Biochemist: A tyrosine in a target loop sits amid several of this nanobody's side chains. The target is a SiaC family regulatory phosphoprotein domain-containing protein from Bacteroidota.

Target: MDVINIQGTDDTPSVILDKASGKFEISGRSLPEDVNMFYEPILDWIDLYSEDPNDRTEFSFKLEYFNTASSKIILDILLKLEEIMEKGKEVVIKWHYHEDEEDMLEAGEEYADIVEIPFDYVLYND

Starting nanobody: EVQLQASGGGFVQPGGSLRLSCAASGADLSSYNAGWFRQAPGKEREFVSAITGGSSGRHYYADSVKGRFTISRDNSKNTVYLQMNSLRAEDTATYYCAWEEGFRPVGGKAYWGQGTQVTVSS

In silico complex, binder last:
């Protein structure tokens, strides 16, 4: 599979999706003006990956800020990753949050209530 | 009905200062994240600054404005502010405020102001 390696900007996150190395990470800020255009190749990549996934997928969210449109796309990503678990492969979400930002931790807990994927909450220090 | 009133724009010389305000009415938005975005003619809208809800609120700035702009909020007035110092011609834009129920997986709401013009010219 081709590797996704998108460098982040002030408005868009960094994205690394690499099946061979087992690195799956979305980090930075997600504030794209056109959320569907930014995330379409990412969603397409995950769909292809789910056809022959690794035995264990650790998918990291390391977002310091995201808008409401991005919140919906994050759920779409999680639902696609859940399909991998339905095929008998292991998936864990690494949900990062800042020590003084309870809203981000609560967001991770809300996502975890919607999907069946186990979440590991990781403190992200500046 | 939630309404946003953005104000404080105007004409200023390079190196000058302006203070933008965005007051929300019609709901208590103290838990919302508040932010400023800007759009110059012919350009895409870009992020300027944001402040999260809650008592300690985190501040975020675009690299191009760090050290020059300061975001703050007053929840008792349901208002977010942007103090803009050391203004440059490149800061010329319509500035929009937004209040977003960010970090919500489902049903998050966002409210946008009409914008206020900032023009930096000698």
């Amino acid at each position: 599979m081709d590797v996704i390696n998108i460098q982040g900007t002030d408005d868009t996150p960094s994205v690394i999706l690499d099946k061979a190395s087992g690195k799956f990470e979305i980090s930075g800020r997600s504030l794209p003006e056109d959320v569907n255009m930014f995330y379409e190749p990412i969603l397409d990549w995950i769909d292809l990956y789910s056809e022959d996934p690794n035995d264990r997928t650790e998918f990291s969210f390391k977002l310091e800020y995201f808008n409401t449109a991005s919140s919906k796309i994050i759920l779409d990503i999680l639902l696609k990753l859940e399909e991998i678990m339905e095929k008998g492969k292991e998936v864990v979400i690494k949900w990062h949050y800042h020590e003084d930002e309870e809203d981000m931790l609560e967001a991770g807990e809300e996502y975890a209530d919607i999907v069946e994927i186990p979440f590991d909450y990781v403190l992200y220090n500046d | 009905e939630v309404q946003l009133q953005a104000s404080g724009g105007g004409f200023v010389q390079p190196g000058g200062s302006l203070r933008l305000s965005c007051a929300a009415s019609g709901a208590d938005l103290s838990s919302y994240n508040a932010g400023w975005f800007r759009q110059a003619p012919g350009k895409e809208r870009e992020f300027v600054s944001a402040i999260t809800g809650g008592s300690s609120g985190r501040h975020y700035y675009a690299d191009s404005v760090k050290g020059r702009f300061t975001i703050s909020r007053d929840n008792s007035k349901n208002t977010v502010y942007l103090q803009m110092n050391s203004l440059r011609a490149e800061d010329t834009a319509t500035y929009y405020c937004a209040w977003e129920e960010g970090f919500r997986p489902v049903g998050g709401k966002a409210y946008w102001g009409q914008g206020t013009q900032v023009t930096v010219s000698s």

Numbering runs sequentially along each chain, with no antibody scheme. How do they meet?

Structural biologist: Every structure and change in binding here is a computational prediction, not an observation. That tyrosine, target Y65, touches binder N33, A50, T52, Y60 and F103. The framework lies along target D10, D11, R29, L31 and E33, while CDR3 reaches the helices.

Biochemist: The first trial is F103->R in CDR3, where the phenylalanine rests against target Y65, F66, D103 and M104. What happens?

Structural biologist: Predicted affinity falls. Arginine forms a salt bridge with target D103 but loses the other contacts. The charge pair probably cannot repay the loss of aromatic packing.

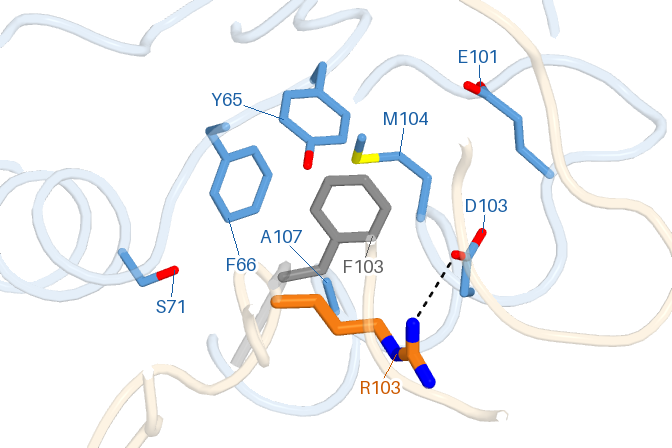
F103->R near target Y65, F66, D103 and M104, with the old side chain gray, the new one orange and target residues blue. Dashes in these pictures mark polar contacts in a single prediction; the text counts only contacts that most of the models share.

Biochemist: And S56->N in CDR2? The serine only grazes target D100.

Structural biologist: Predicted affinity is essentially unchanged. Asparagine finds no lasting partner, suggesting this side chain contributes little. The starting design remains the reference, our best so far.

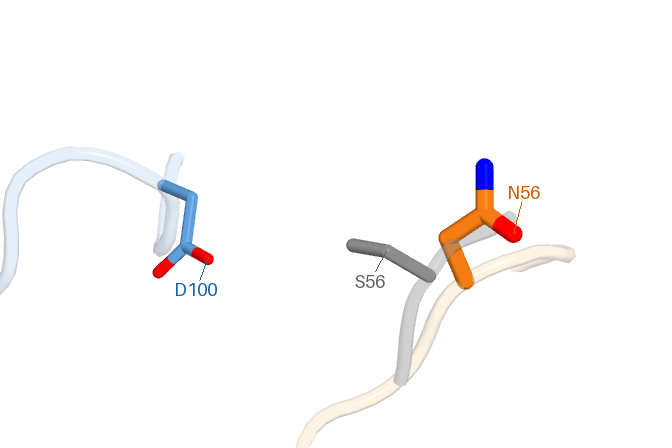
S56->N beside target D100.

Biochemist: R58, also in CDR2, lies against target H98 and E101 and forms salt bridges with D100 and D126. What does R58->K do?

Structural biologist: The predicted effect is neutral, so the reference stays. Lysine keeps only the contact with target E101. Those salt bridges may be worth little, or a positive charge near the acidic patch may suffice.

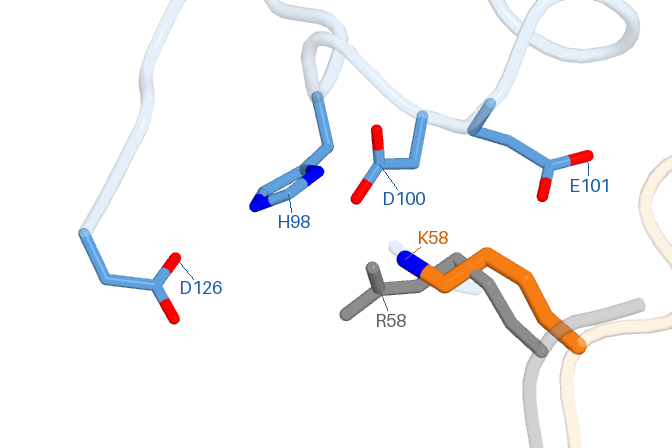
R58->K among target H98, D100, E101 and D126.

Biochemist: N33 in CDR1 sits against target Y65. What about N33->L?

Structural biologist: Predicted affinity falls steeply, and the nanobody cannot be placed reliably. Leucine is similar in size but cannot hydrogen-bond, so polarity or shape may matter here. The contacts don't say which.

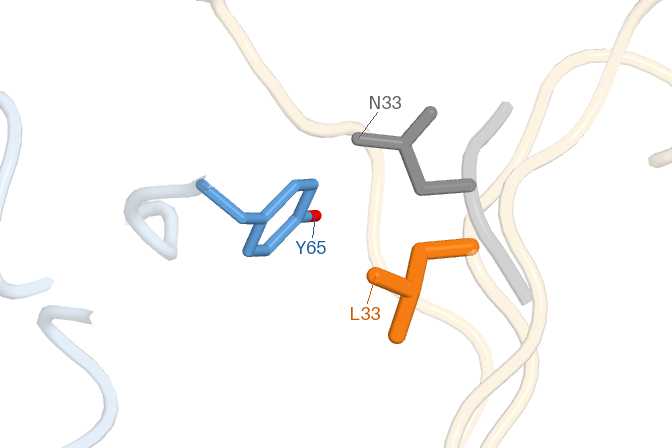
N33->L beside target Y65.

Biochemist: Suppose F103, against target Y65, F66, D103 and M104, gets the mutation F103->V.

Structural biologist: That is expected to be a much weaker binder, with no trustworthy binding arrangement. Valine is hydrophobic, but probably too short to span the surface the ring covers.

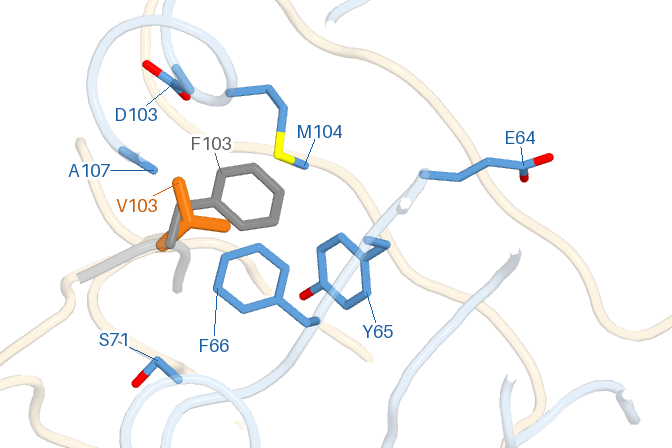
F103->V near target Y65, F66, D103 and M104.

Biochemist: What if F103->V comes with R58->H? That changes both the ring beside target Y65 and F66 and the arginine paired with D100 and D126.

Structural biologist: Again predicted affinity is far lower, and the placement is uncertain. The valine does that alone, so we learn little about the histidine.

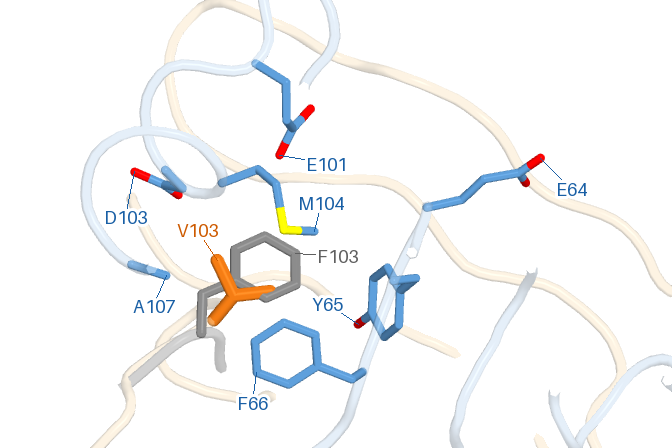
F103->V, from the pair with R58->H, near target Y65, F66 and M104.

Biochemist: Next come S56->G and G108->S. S56 brushes target D100, and G108, in CDR3, brushes target T68.

Structural biologist: The modelled interface improves, and this becomes the reference. G56 makes no steady contact, S108 settles against target T68, and binder R58 now also packs against target D100. Serine may fill a small gap, while glycine may let CDR2 relax, but neither mutation is tested alone.

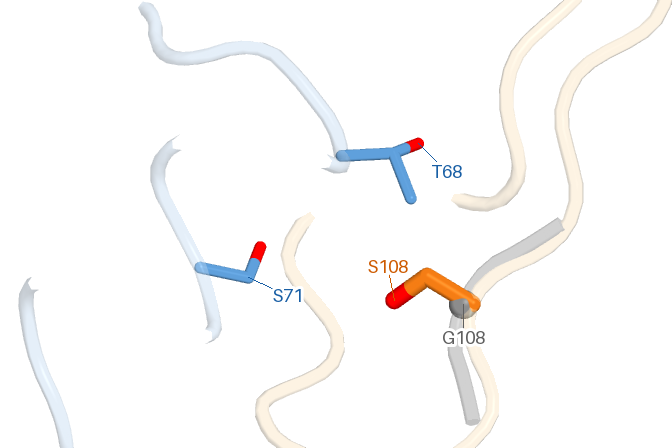
G108->S near target T68 and S71.

Biochemist: From there, what about R104->Y with A110->Q, both in CDR3? The backbone of R104 hydrogen-bonds to target S71, and A110 lightly touches target T68.

Structural biologist: The predicted effect is strongly negative, and no dependable complex emerges. Removing a positive charge near target E110 could hurt, as could crowding T68 with glutamine. This trial cannot separate them.

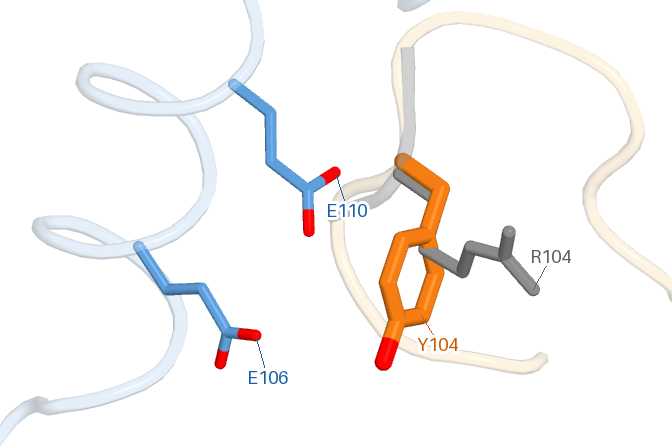
R104->Y near target E106 and E110.

Biochemist: And F103->R with V106->Y? In this reference F103 touches target Y65, F66, E101, D103 and M104, while V106, in CDR3, skims L75 and I114.

Structural biologist: Predicted affinity drops sharply, leaving the binding position unclear. The arginine alone costs less in the starting design, so the bulky tyrosine may add harm, though the backgrounds differ.

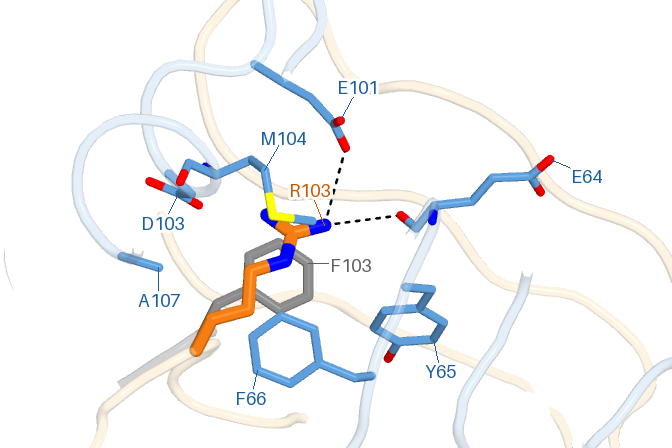
F103->R, from the pair with V106->Y, near target Y65, F66, D103 and M104.

Biochemist: Now pair F103->R, at that same patch, with R104->K, where the backbone bonds to target S71.

Structural biologist: Predicted affinity is lower. R103 touches target F66, D103 and A107 but misses Y65 and M104, and K104 only grazes S71 and E110. Binder G102 gains a backbone hydrogen bond to target S71, while binder T52 loses hold of target E101. Losing the ring could explain the decline, so lysine's share is unknown.

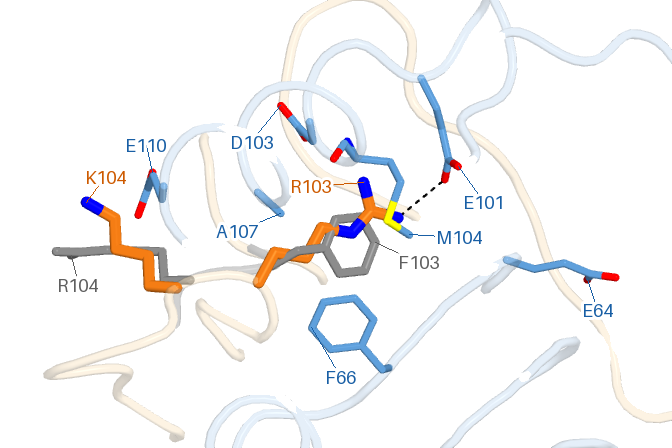
F103->R and R104->K near target F66, D103, A107 and E110.

Biochemist: The binder's own E101, in CDR3, makes only glancing contact with target T68. How does E101->L fare?

Structural biologist: The modelled interface deteriorates badly. Leucine has no stable contact with the target, and binder R58 loses its packing against target D100. That hardly explains so large an effect; perhaps the glutamate helps shape CDR3.

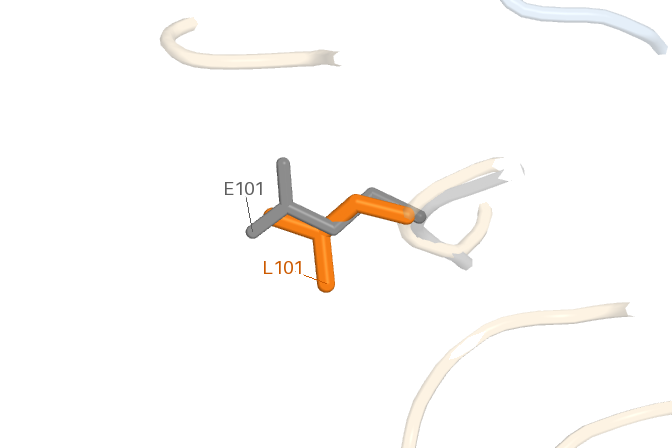
E101->L, with no target residue close enough to be drawn.

Biochemist: What about F103->W, replacing the ring that meets target Y65, F66, E101, D103 and M104?

Structural biologist: Predicted affinity rises, making this the reference. Tryptophan keeps all those neighbours and adds a hydrogen bond to the backbone of target F66, although binder R104 loses its bond to S71. The indole likely suits this spot because it combines a broad aromatic face with an NH donor, which phenylalanine lacks.

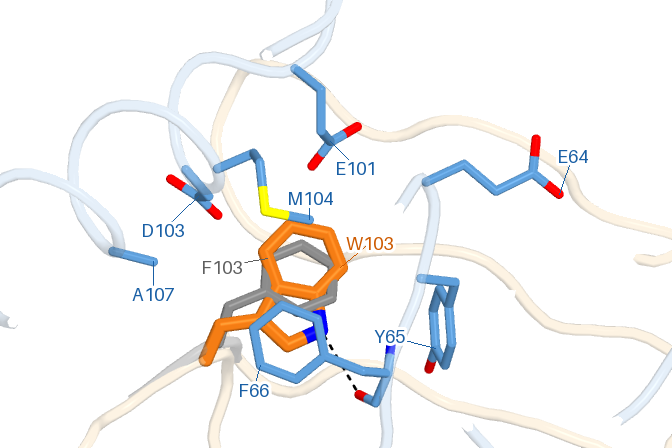
F103->W near target Y65, F66, E101, D103 and M104.

Biochemist: Then G54->R and R58->H in CDR2. G54 has no regular partner. R58 now hydrogen-bonds to target H98, lies against D100 and E101, and pairs with D126.

Structural biologist: This is expected to be a far weaker binder. R54 touches target D103 and forms a salt bridge with E106. H58 bonds to the backbone of D100 but gives up H98 and D126. Binder Y60 gains a hydrogen bond to target E101, while binder T52 loses both Y65 and E101. The new polar contacts may come at the price of unseating CDR2, through either mutation or both.

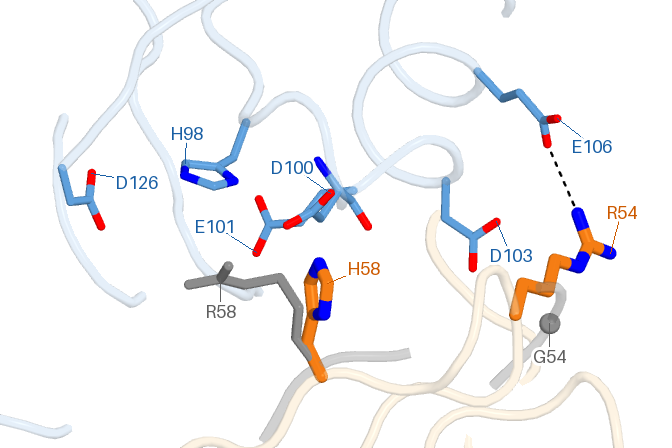
G54->R and R58->H near target H98, D100, E101, D103, E106 and D126.

Biochemist: How about S55->Q with P105->N? S55, in CDR2, has no consistent contact, and P105, in CDR3, nestles against target E110, Y111 and I114.

Structural biologist: Predicted affinity plunges, and the nanobody has no credible placement. Proline both stiffens a loop and offers a nonpolar surface, so its loss is the likelier cause, but the glutamine cannot be ruled out.

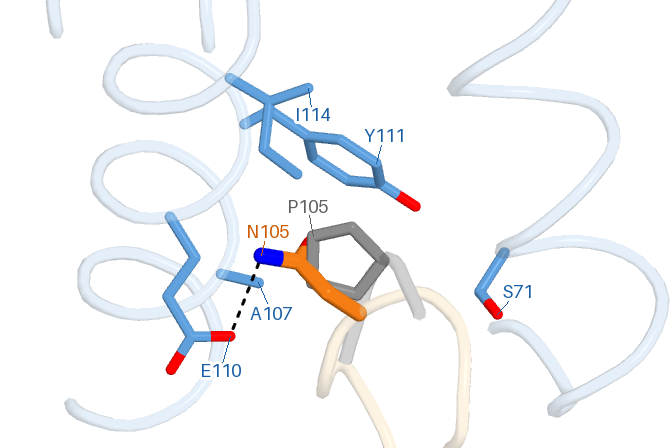
P105->N near target E110, Y111 and I114.

Biochemist: S108 rests on target T68. What does S108->I give?

Structural biologist: The predicted effect is negative. Isoleucine still touches T68, so the contacts offer no explanation. A small, polar side chain may simply fit better there.

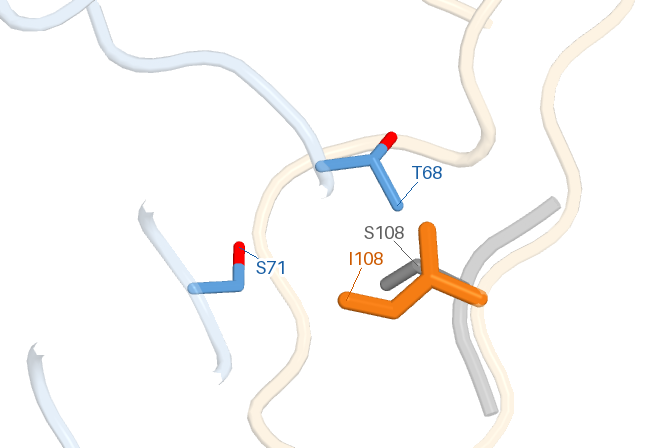
S108->I near target T68 and S71.

Biochemist: And A34->Y in CDR1 with A110->T in CDR3? The alanines just reach target Y65 and T68, respectively.

Structural biologist: Predicted affinity is much lower. Both contacts stay marginal, even as binder Y60 gains a hydrogen bond to target E101 and binder R104 regains its bond to S71. The contacts don't account for the loss. Position 34 usually faces a nanobody's core, where tyrosine could strain the fold, but neither mutation is isolated.

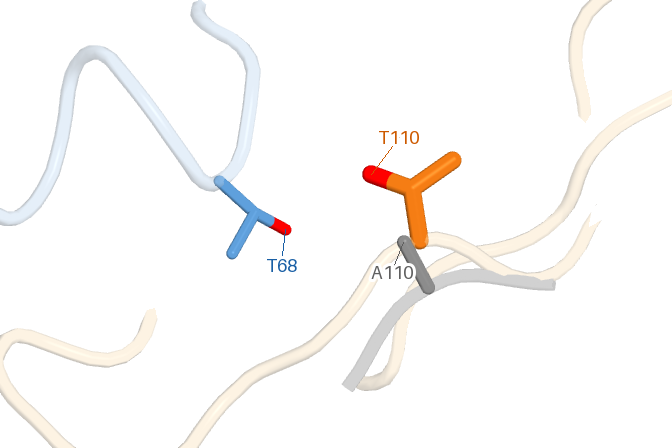
A110->T beside target T68.

Biochemist: Which design comes out best overall?

Structural biologist: The one carrying S56->G, G108->S and F103->W. Its predicted affinity is far higher than the starting design's, though the modelled interface is only moderately certain.

Final sequence: EVQLQASGGGFVQPGGSLRLSCAASGADLSSYNAGWFRQAPGKEREFVSAITGGSGGRHYYADSVKGRFTISRDNSKNTVYLQMNSLRAEDTATYYCAWEEGWRPVGSKAYWGQGTQVTVSS

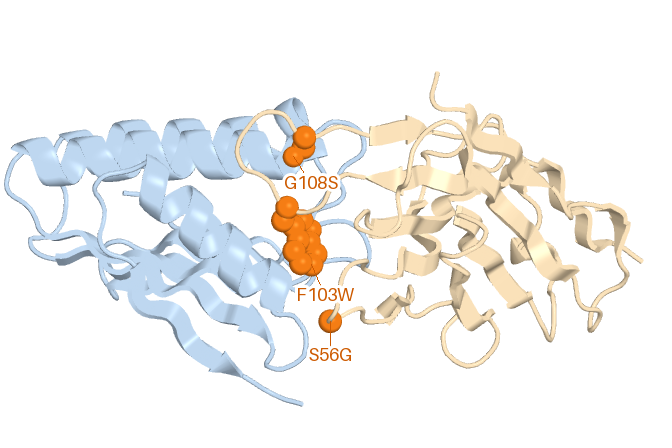
The whole final complex, with the target pale blue, the binder pale orange and side chains that differ from the start as orange spheres.

Biochemist: So what does this target want from a binder?

Structural biologist: The predictions favor a large aromatic at binder 103, preferably tryptophan, covering target Y65, F66 and M104 and bonding to the F66 backbone. They favor keeping binder N33 beside Y65 and the glutamate at binder 101. A small residue suits 108, with serine against target T68, and 56 appears tolerant. At 58, arginine and lysine do about equally well by the acidic patch. Binder P105, against target Y111 and I114, looks worth keeping, though it only changes in a pair.

Binder T52, Y60 and E100, and framework residues such as R45 and F47, also carry the modelled interface, but no trial varies them. The predictions argue against arginine or valine at 103, leucine at 33 or 101, and isoleucine at 108. They also caution against trading established packing for a new salt bridge, since both designs that gain one have lower predicted affinity.